# Reading an antibody interface on a DUF4214 domain

The antibody Fv in this tutorial covers a largely helical surface of a DUF4214 domain-containing protein from Sphingomonas. The patch combines proline, alanine, glycine and tyrosine with an arginine and several acidic side chains.

Target sequence: MSRPFKREAEGSVAKALSYGASDAQALVDVCYHAVLGRAPDPAGLTAYCGMIHDRPDRETLIAMVRSIAMSEEARDYREHHLSAQERSAAR

Starting Fv: VH: EVQLVQSGAEVKKPGASVKVSCKASGYTFTDSSIHWVRQAPGQGLEWIGYIFLEAGITTYRRKFQGRVTMTADTSTSTVYMELSSLRSEDTAVYYCARYGYPPRGASGFDYWGQGTLVTVSS VL: DVQVTQSPSSLSASVGDRVTITCRSSQSLQDSYGRNFLSWYLHKPGKAPQLLIYEASTLASGVPDRFSGSGSGTDFTLTISSLQPEDFATYYCQQSNYLPFTFGQGTKVEIK

Predicted structure:
Amino acid sequence: MSRPFKREAEGSVAKALSYGASDAQALVDVCYHAVLGRAPDPAGLTAYCGMIHDRPDRETLIAMVRSIAMSEEARDYREHHLSAQERSAAR
Amino acid sequence: EVQLVQSGAEVKKPGASVKVSCKASGYTFTDSSIHWVRQAPGQGLEWIGYIFLEAGITTYRRKFQGRVTMTADTSTSTVYMELSSLRSEDTAVYYCARYGYPPRGASGFDYWGQGTLVTVSS
Amino acid sequence: DVQVTQSPSSLSASVGDRVTITCRSSQSLQDSYGRNFLSWYLHKPGKAPQLLIYEASTLASGVPDRFSGSGSGTDFTLTISSLQPEDFATYYCQQSNYLPFTFGQGTKVEIK
């Protein structure tokens, strides 16, 4: 149960938070599933992968997540996902 | 219903610029991307690029890079495509088209503008 | 760029004929979820293109069921089961799995 300190936190924070171009599709995919409950469509995947490839840093990833999360689709997903969970929990 | 209405035909001289508008209605403007596709006389369809409205990201086919600019005005639900340094081979019908996404639409160009003829001649 | 190549480039047919058009991609159009990003369009002079099929086999809203699509990966087919007078047009396949998005060169279906 010991918790060894996460290495490279100081010297590698920017690098650990700066995602490589080969990982861009996976990062977009995870974000779409987490925020929208679906795989990314071709237009969204290529747009966000391009954004990450242009600037593979933490600020860019945060901007992507915020952009997706503030969408009307994200709001609709939250409303419908929460509503479905409430019906299931109702007994 | 979903409509894309484009601005009217243009006649331009070589070296000029043209700006074509595409006004969207009948759906949430930012839920989709708007793409531009052209057809020169006797030719097939050619994809130019798109604006991903959710994040304001533009992507252009390499041959148009540096000559094309796509912008949007969300207050009027209108996308613009500007093509500069026009040449005679840019004579074509230019279409805007919405690219949908599952589950709320097609993974394809499901709605198109009526087309805008741009003629480039001396 | 990913090329999509149609066959044939043109054909002549009569009303009532079965028409088959193929589209081949230089790269697989299938993603990691098994979705095939290949669509088919009908285009008549003076009109905007019309989406017929998306994701290889899904019929677009409002499109008659005489149109069908099949295939996966690199090889795709559009079938018109019984050609109607309004179906004489140019047909395009289009891939959206890779930037730039690309169209086939078109297949012109003419009246015999």

Every verdict on binding, like every structure here, comes from computation rather than measurement. Residues are numbered sequentially along each chain. Each round makes one or more swaps in the parent, the best design so far.

## Round 1

What follows from light-chain N97→A in CDR-L3?

Prediction: The swap is favored by the calculation and enters the parent. Neither residue holds a steady contact with the target. Heavy-chain D31 newly rests against target E72, so the benefit may be indirect.

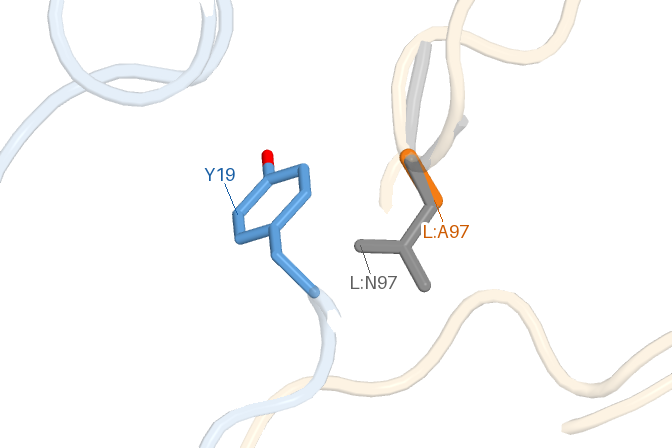
Light-chain N97→A near target Y19, with the old side chain gray, the new one orange and the target blue. Here and below, any dashes link polar atoms that lie close in one sampled model; some don't hold up in repeat predictions, and the text doesn't count them.

## Round 2

How does heavy-chain E54→P fare in CDR-H2?

Prediction: It is expected to boost binding and is carried forward. Proline gives up glutamate's packing against target S67 but keeps the backbone hydrogen bond to it. The ring may steady the loop, and shedding a negative charge may suit this acidic region.

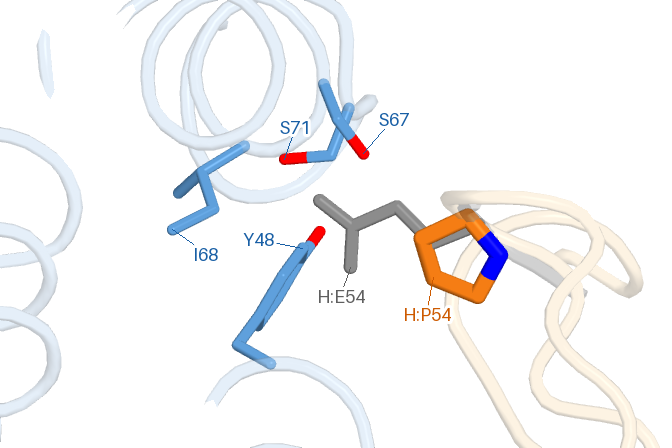
Heavy-chain E54→P with target Y48, S67, I68 and S71.

## Round 3

Does heavy-chain I57→V, also in CDR-H2, make a difference?

Prediction: Computed binding is about the same, so the parent stays. Isoleucine touches target A47 and M51, while the shorter valine reaches only M51. This residue's contact with A47 seems dispensable.

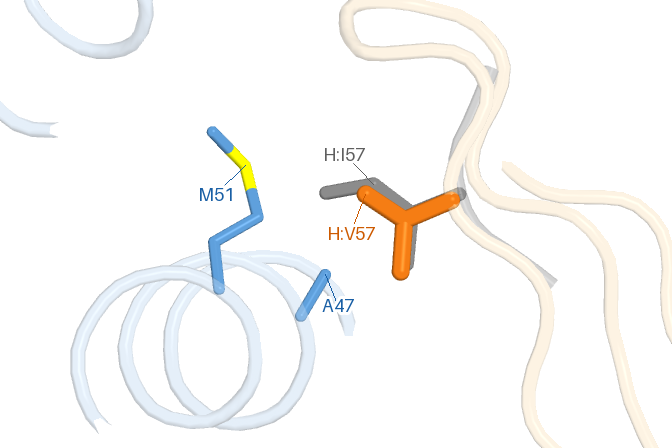
Heavy-chain I57→V with target A47 and M51.

## Round 4

What happens with heavy-chain S33→N (CDR-H1), heavy-chain R104→G (CDR-H3) and light-chain F37→Y (CDR-L1)?

Prediction: The trio is strongly disfavored by the calculation. In the parent, the serine grazes target A43, the arginine forms a salt bridge with target D76, and the phenylalanine lies against target P42. The variant cannot be placed reliably, so its contacts offer no explanation.

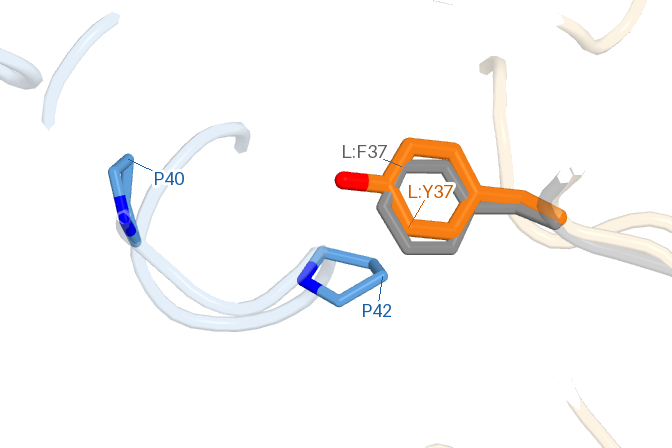
Light-chain F37→Y, overlaid on the parent's pose, with target P40 and P42.

## Round 5

What about light-chain F37→R alone?

Prediction: This is expected to be a much weaker binder. Arginine still meets target P42, but two hydrogen bonds disappear: light-chain Y33 to target H33, and light-chain R35 to the backbone of target P40. An aromatic ring probably seats this loop against proline better than a flexible, charged chain does.

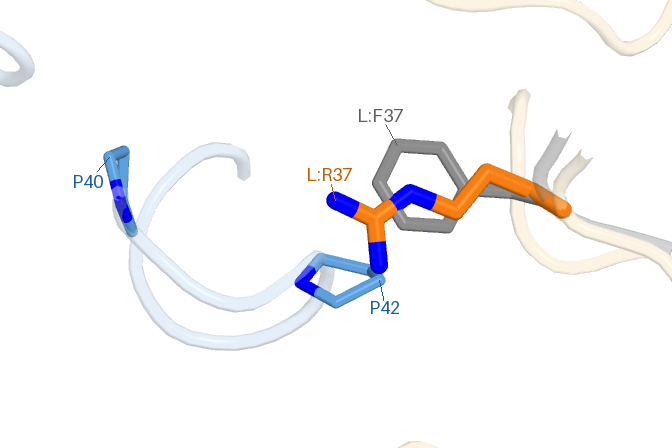
Light-chain F37→R with target P40 and P42.

## Round 6

How do heavy-chain T28→K (CDR-H1), heavy-chain Y50→M (CDR-H2) and light-chain R35→W (CDR-L1) fare together?

Prediction: They are predicted to diminish binding sharply. Lysine keeps threonine's contact with target E72. Methionine still touches target A43 but lacks tyrosine's hydrogen bonds to target T46 and the A43 and A47 backbone. Tryptophan loses arginine's bond to target P40. The missing bonds are plausible causes, though no swap is isolated.

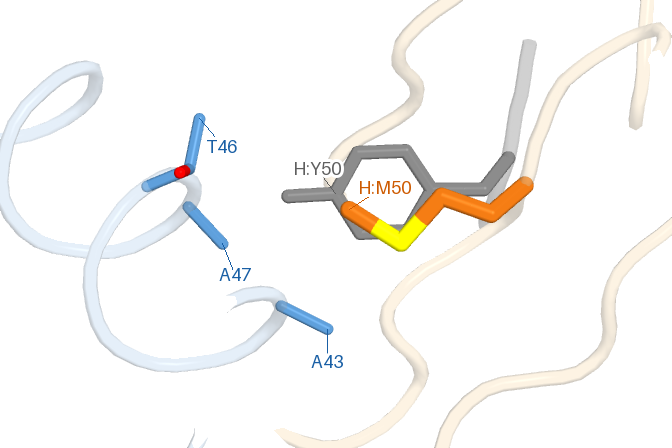
Heavy-chain Y50→M with target A43, T46 and A47.

## Round 7

What comes of heavy-chain Y99→F and Y101→W in CDR-H3, plus light-chain Y33→P in CDR-L1?

Prediction: The calculation disfavors the set. The heavy-chain rings keep their contacts, 99 with target P42 and A43 and 101 with target R38 and D41, and tryptophan adds a hydrogen bond to target E73. Proline loses tyrosine's bonds to target D29 and H33 and may distort its loop.

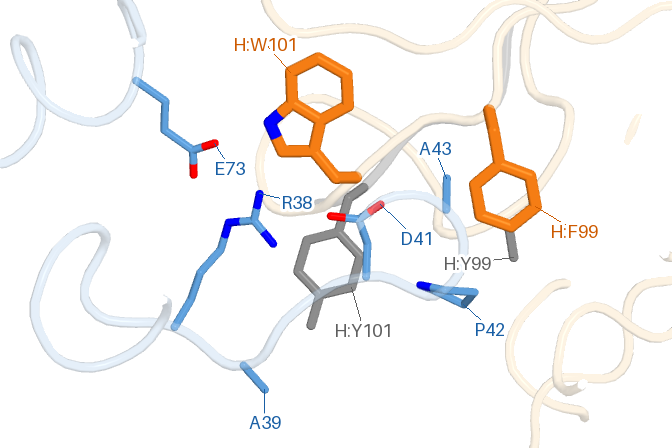
Heavy-chain Y99→F and Y101→W with target R38, D41, P42, A43 and E73.

## Round 8

Which way does heavy-chain D31→Y, in CDR-H1, move the design?

Prediction: A weaker binder is expected. Aspartate hydrogen-bonds to the backbone of target E72 and E73, whereas tyrosine finds no lasting contact. The ring may be too bulky for that spot.

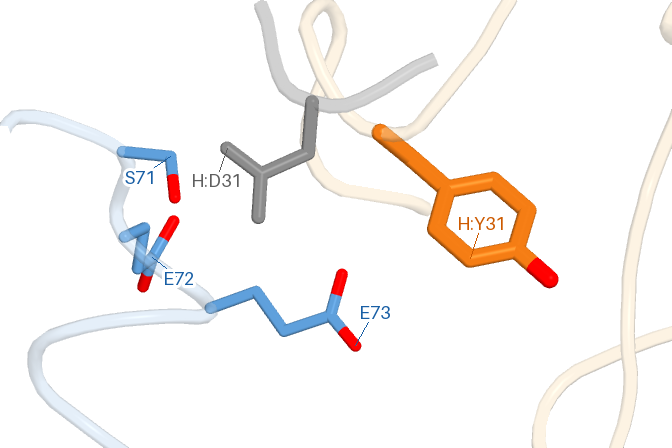
Heavy-chain D31→Y with target S71, E72 and E73.

## Round 9

What does light-chain F37→S do?

Prediction: Modelled binding is greatly diminished. Serine only brushes target P42, heavy-chain Y50 loses its bond to target A43, and heavy-chain P54 loses its bond to target S67. Phenylalanine's packing on the proline may help position both chains.

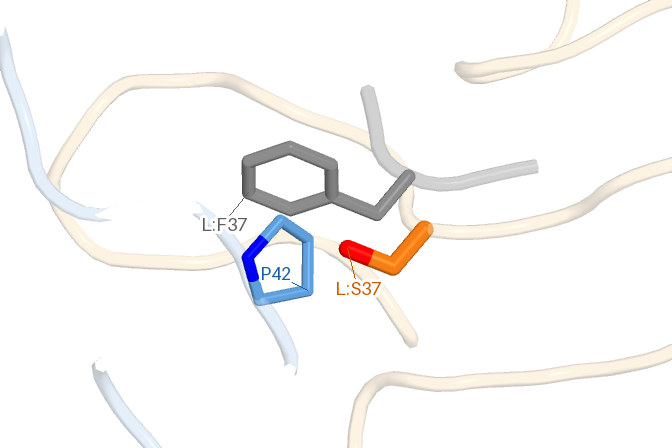
Light-chain F37→S with target P42.

## Round 10

How does the design respond to heavy-chain A106→S in CDR-H3?

Prediction: The calculation is essentially indifferent, and the parent is kept. Neither residue steadily touches the target, which probably explains why the added hydroxyl matters little.

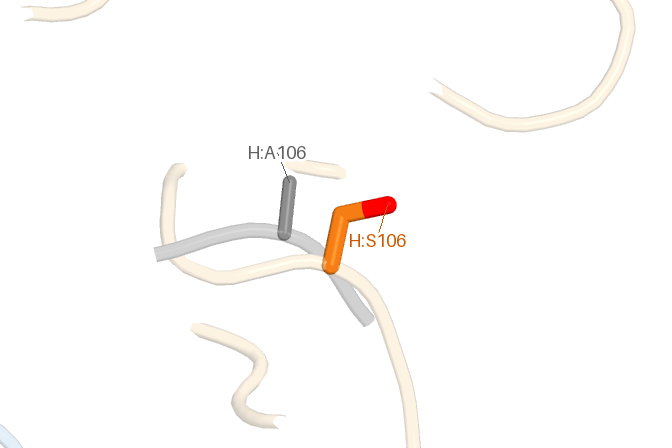
Heavy-chain A106→S, with no target residue close enough to draw.

## Round 11

What is the effect of heavy-chain Y101→D?

Prediction: It is heavily disfavored by the calculation. Like tyrosine, aspartate lies against target R38 and D41, and it even forms a salt bridge with R38. However, it brings negative charge close to target D41 and E73, and that repulsion probably outweighs the new pairing.

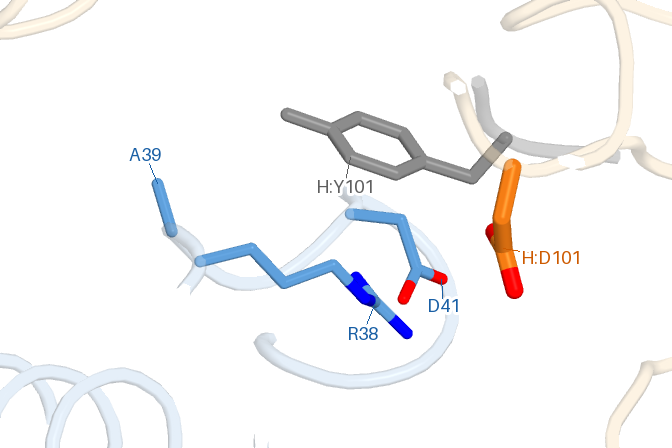
Heavy-chain Y101→D with target R38, A39 and D41.

## Round 12

What if heavy-chain D31→N and A55→P (CDR-H2) accompany light-chain R35→D?

Prediction: A far weaker binder is expected. Asparagine bonds to target Y32 and Y48 in place of the E72 and E73 backbone. Proline only skims target Y48, where alanine sat snugly, and the light-chain aspartate loses the bond to target P40. Any of these could contribute.

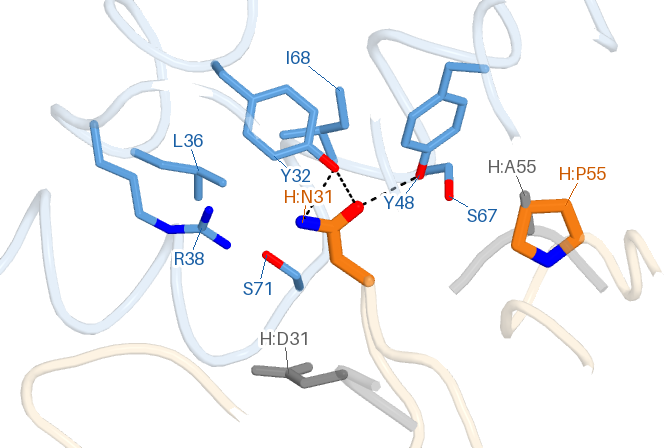
Heavy-chain D31→N and A55→P with target Y32, Y48, S67 and I68.

## Round 13

How does heavy-chain D31→Q compare with the parent?

Prediction: It is predicted to diminish binding. Glutamine bonds to the backbone of target M70 and E72 rather than E72 and E73, and heavy-chain F52 leaves target A43. The longer side chain may shift the fit.

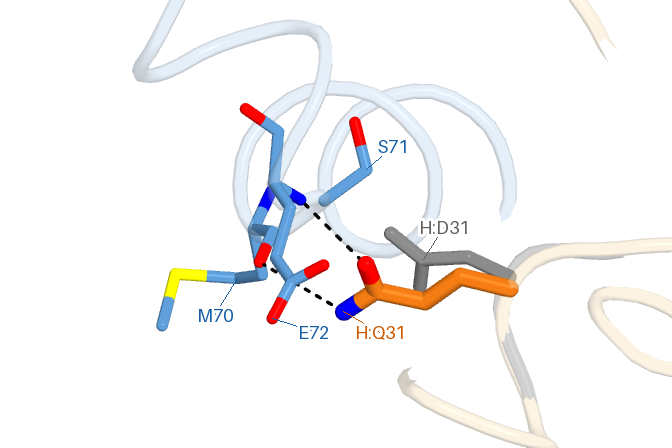
Heavy-chain D31→Q with target M70, S71 and E72.

## Round 14

And heavy-chain D31→F?

Prediction: The calculation disfavors it by a wide margin. Phenylalanine leans on target S71, but aspartate's hydrogen bonds are gone, and heavy-chain F52 again leaves target A43. Position 31 appears to prefer a short, polar side chain.

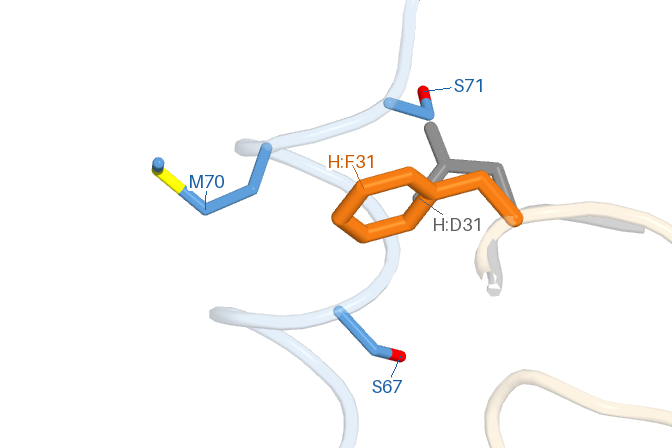
Heavy-chain D31→F with target S67, M70 and S71.

## Round 15

What results from heavy-chain G56→S (CDR-H2) and R104→G with light-chain F37→Y?

Prediction: This is expected to be a weaker binder. Position 56 has no steady contact either way, and glycine removes the salt bridge to target D76. Tyrosine still covers target P42, but light-chain R35 loses its bond to target P40. The two swaps shared with round 4 are suspects, though neither is tested alone.

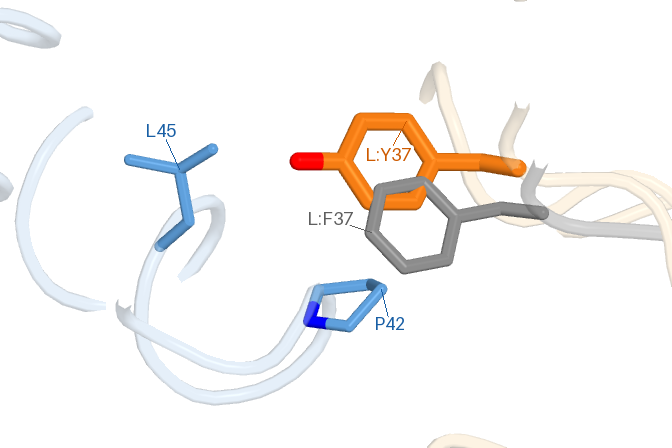
Light-chain F37→Y with target P42 and L45.

## Round 16

What happens with heavy-chain Y99→E and Y101→R plus light-chain Y33→S?

Prediction: The set is predicted to boost binding and becomes the parent. Arginine trades tyrosine's packing on target R38 and D41 for a salt bridge with target E73, despite the like charge of R38 nearby. Heavy-chain P102 now nestles against target R38 and E73.

Meanwhile, glutamate gives up target P42 and A43 and sits near acidic D41, and serine drops the bonds to target D29 and H33. The new contacts may outweigh these apparent costs, but the credit belongs to the whole set.

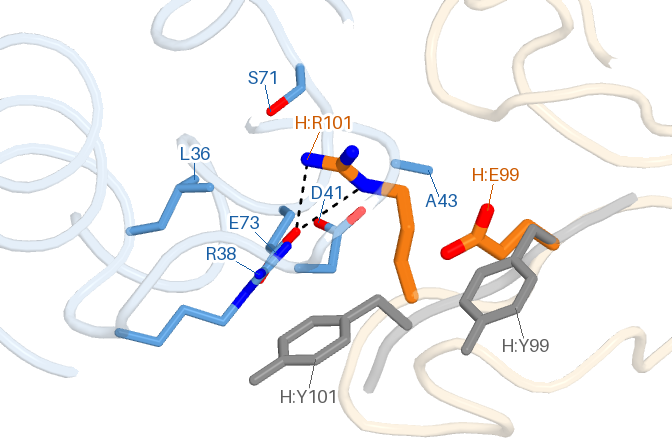
Heavy-chain Y99→E and Y101→R with target R38, D41, A43 and E73.

## What the target wants

The round 16 design ranks highest, far above the start in predicted binding. It carries heavy-chain E54→P, Y99→E and Y101→R, with light-chain Y33→S and N97→A.

Its sequence: VH: EVQLVQSGAEVKKPGASVKVSCKASGYTFTDSSIHWVRQAPGQGLEWIGYIFLPAGITTYRRKFQGRVTMTADTSTSTVYMELSSLRSEDTAVYYCAREGRPPRGASGFDYWGQGTLVTVSS VL: DVQVTQSPSSLSASVGDRVTITCRSSQSLQDSSGRNFLSWYLHKPGKAPQLLIYEASTLASGVPDRFSGSGSGTDFTLTISSLQPEDFATYYCQQSAYLPFTFGQGTKVEIK

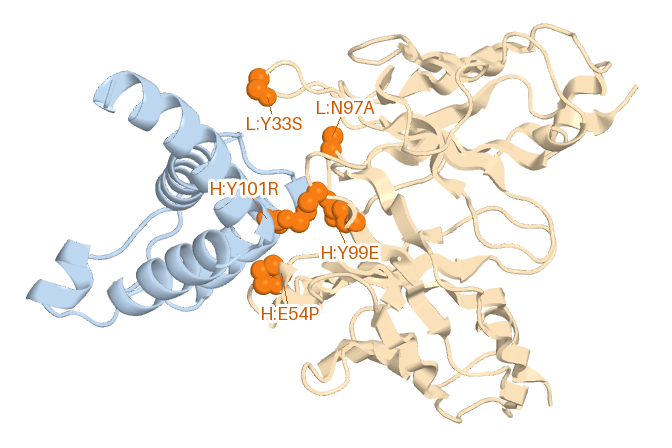
The final complex, with the target pale blue, the binder pale orange and side chains that differ from the start as orange spheres.

The predictions favor phenylalanine at light-chain 37 against target P42, a short aspartate at heavy-chain 31 bonding to the backbone of target E72, and proline at heavy-chain 54. Alanine is preferred to asparagine at light-chain 97, although it makes no steady contact. Arginine at heavy-chain 101, paired with target E73, is favored together with its two companion swaps.

The best model also keeps aromatic heavy-chain Y50 and F52 on the target helix spanning A43 to Y48, and light-chain R35 bonded to the backbone of target A39 and P40, though none is tested singly. Either isoleucine or valine serves at heavy-chain 57, beside target M51.

The calculations argue against arginine or serine at light-chain 37, longer or aromatic side chains at heavy-chain 31, and aspartate at heavy-chain 101, where one salt bridge comes with two acidic neighbours.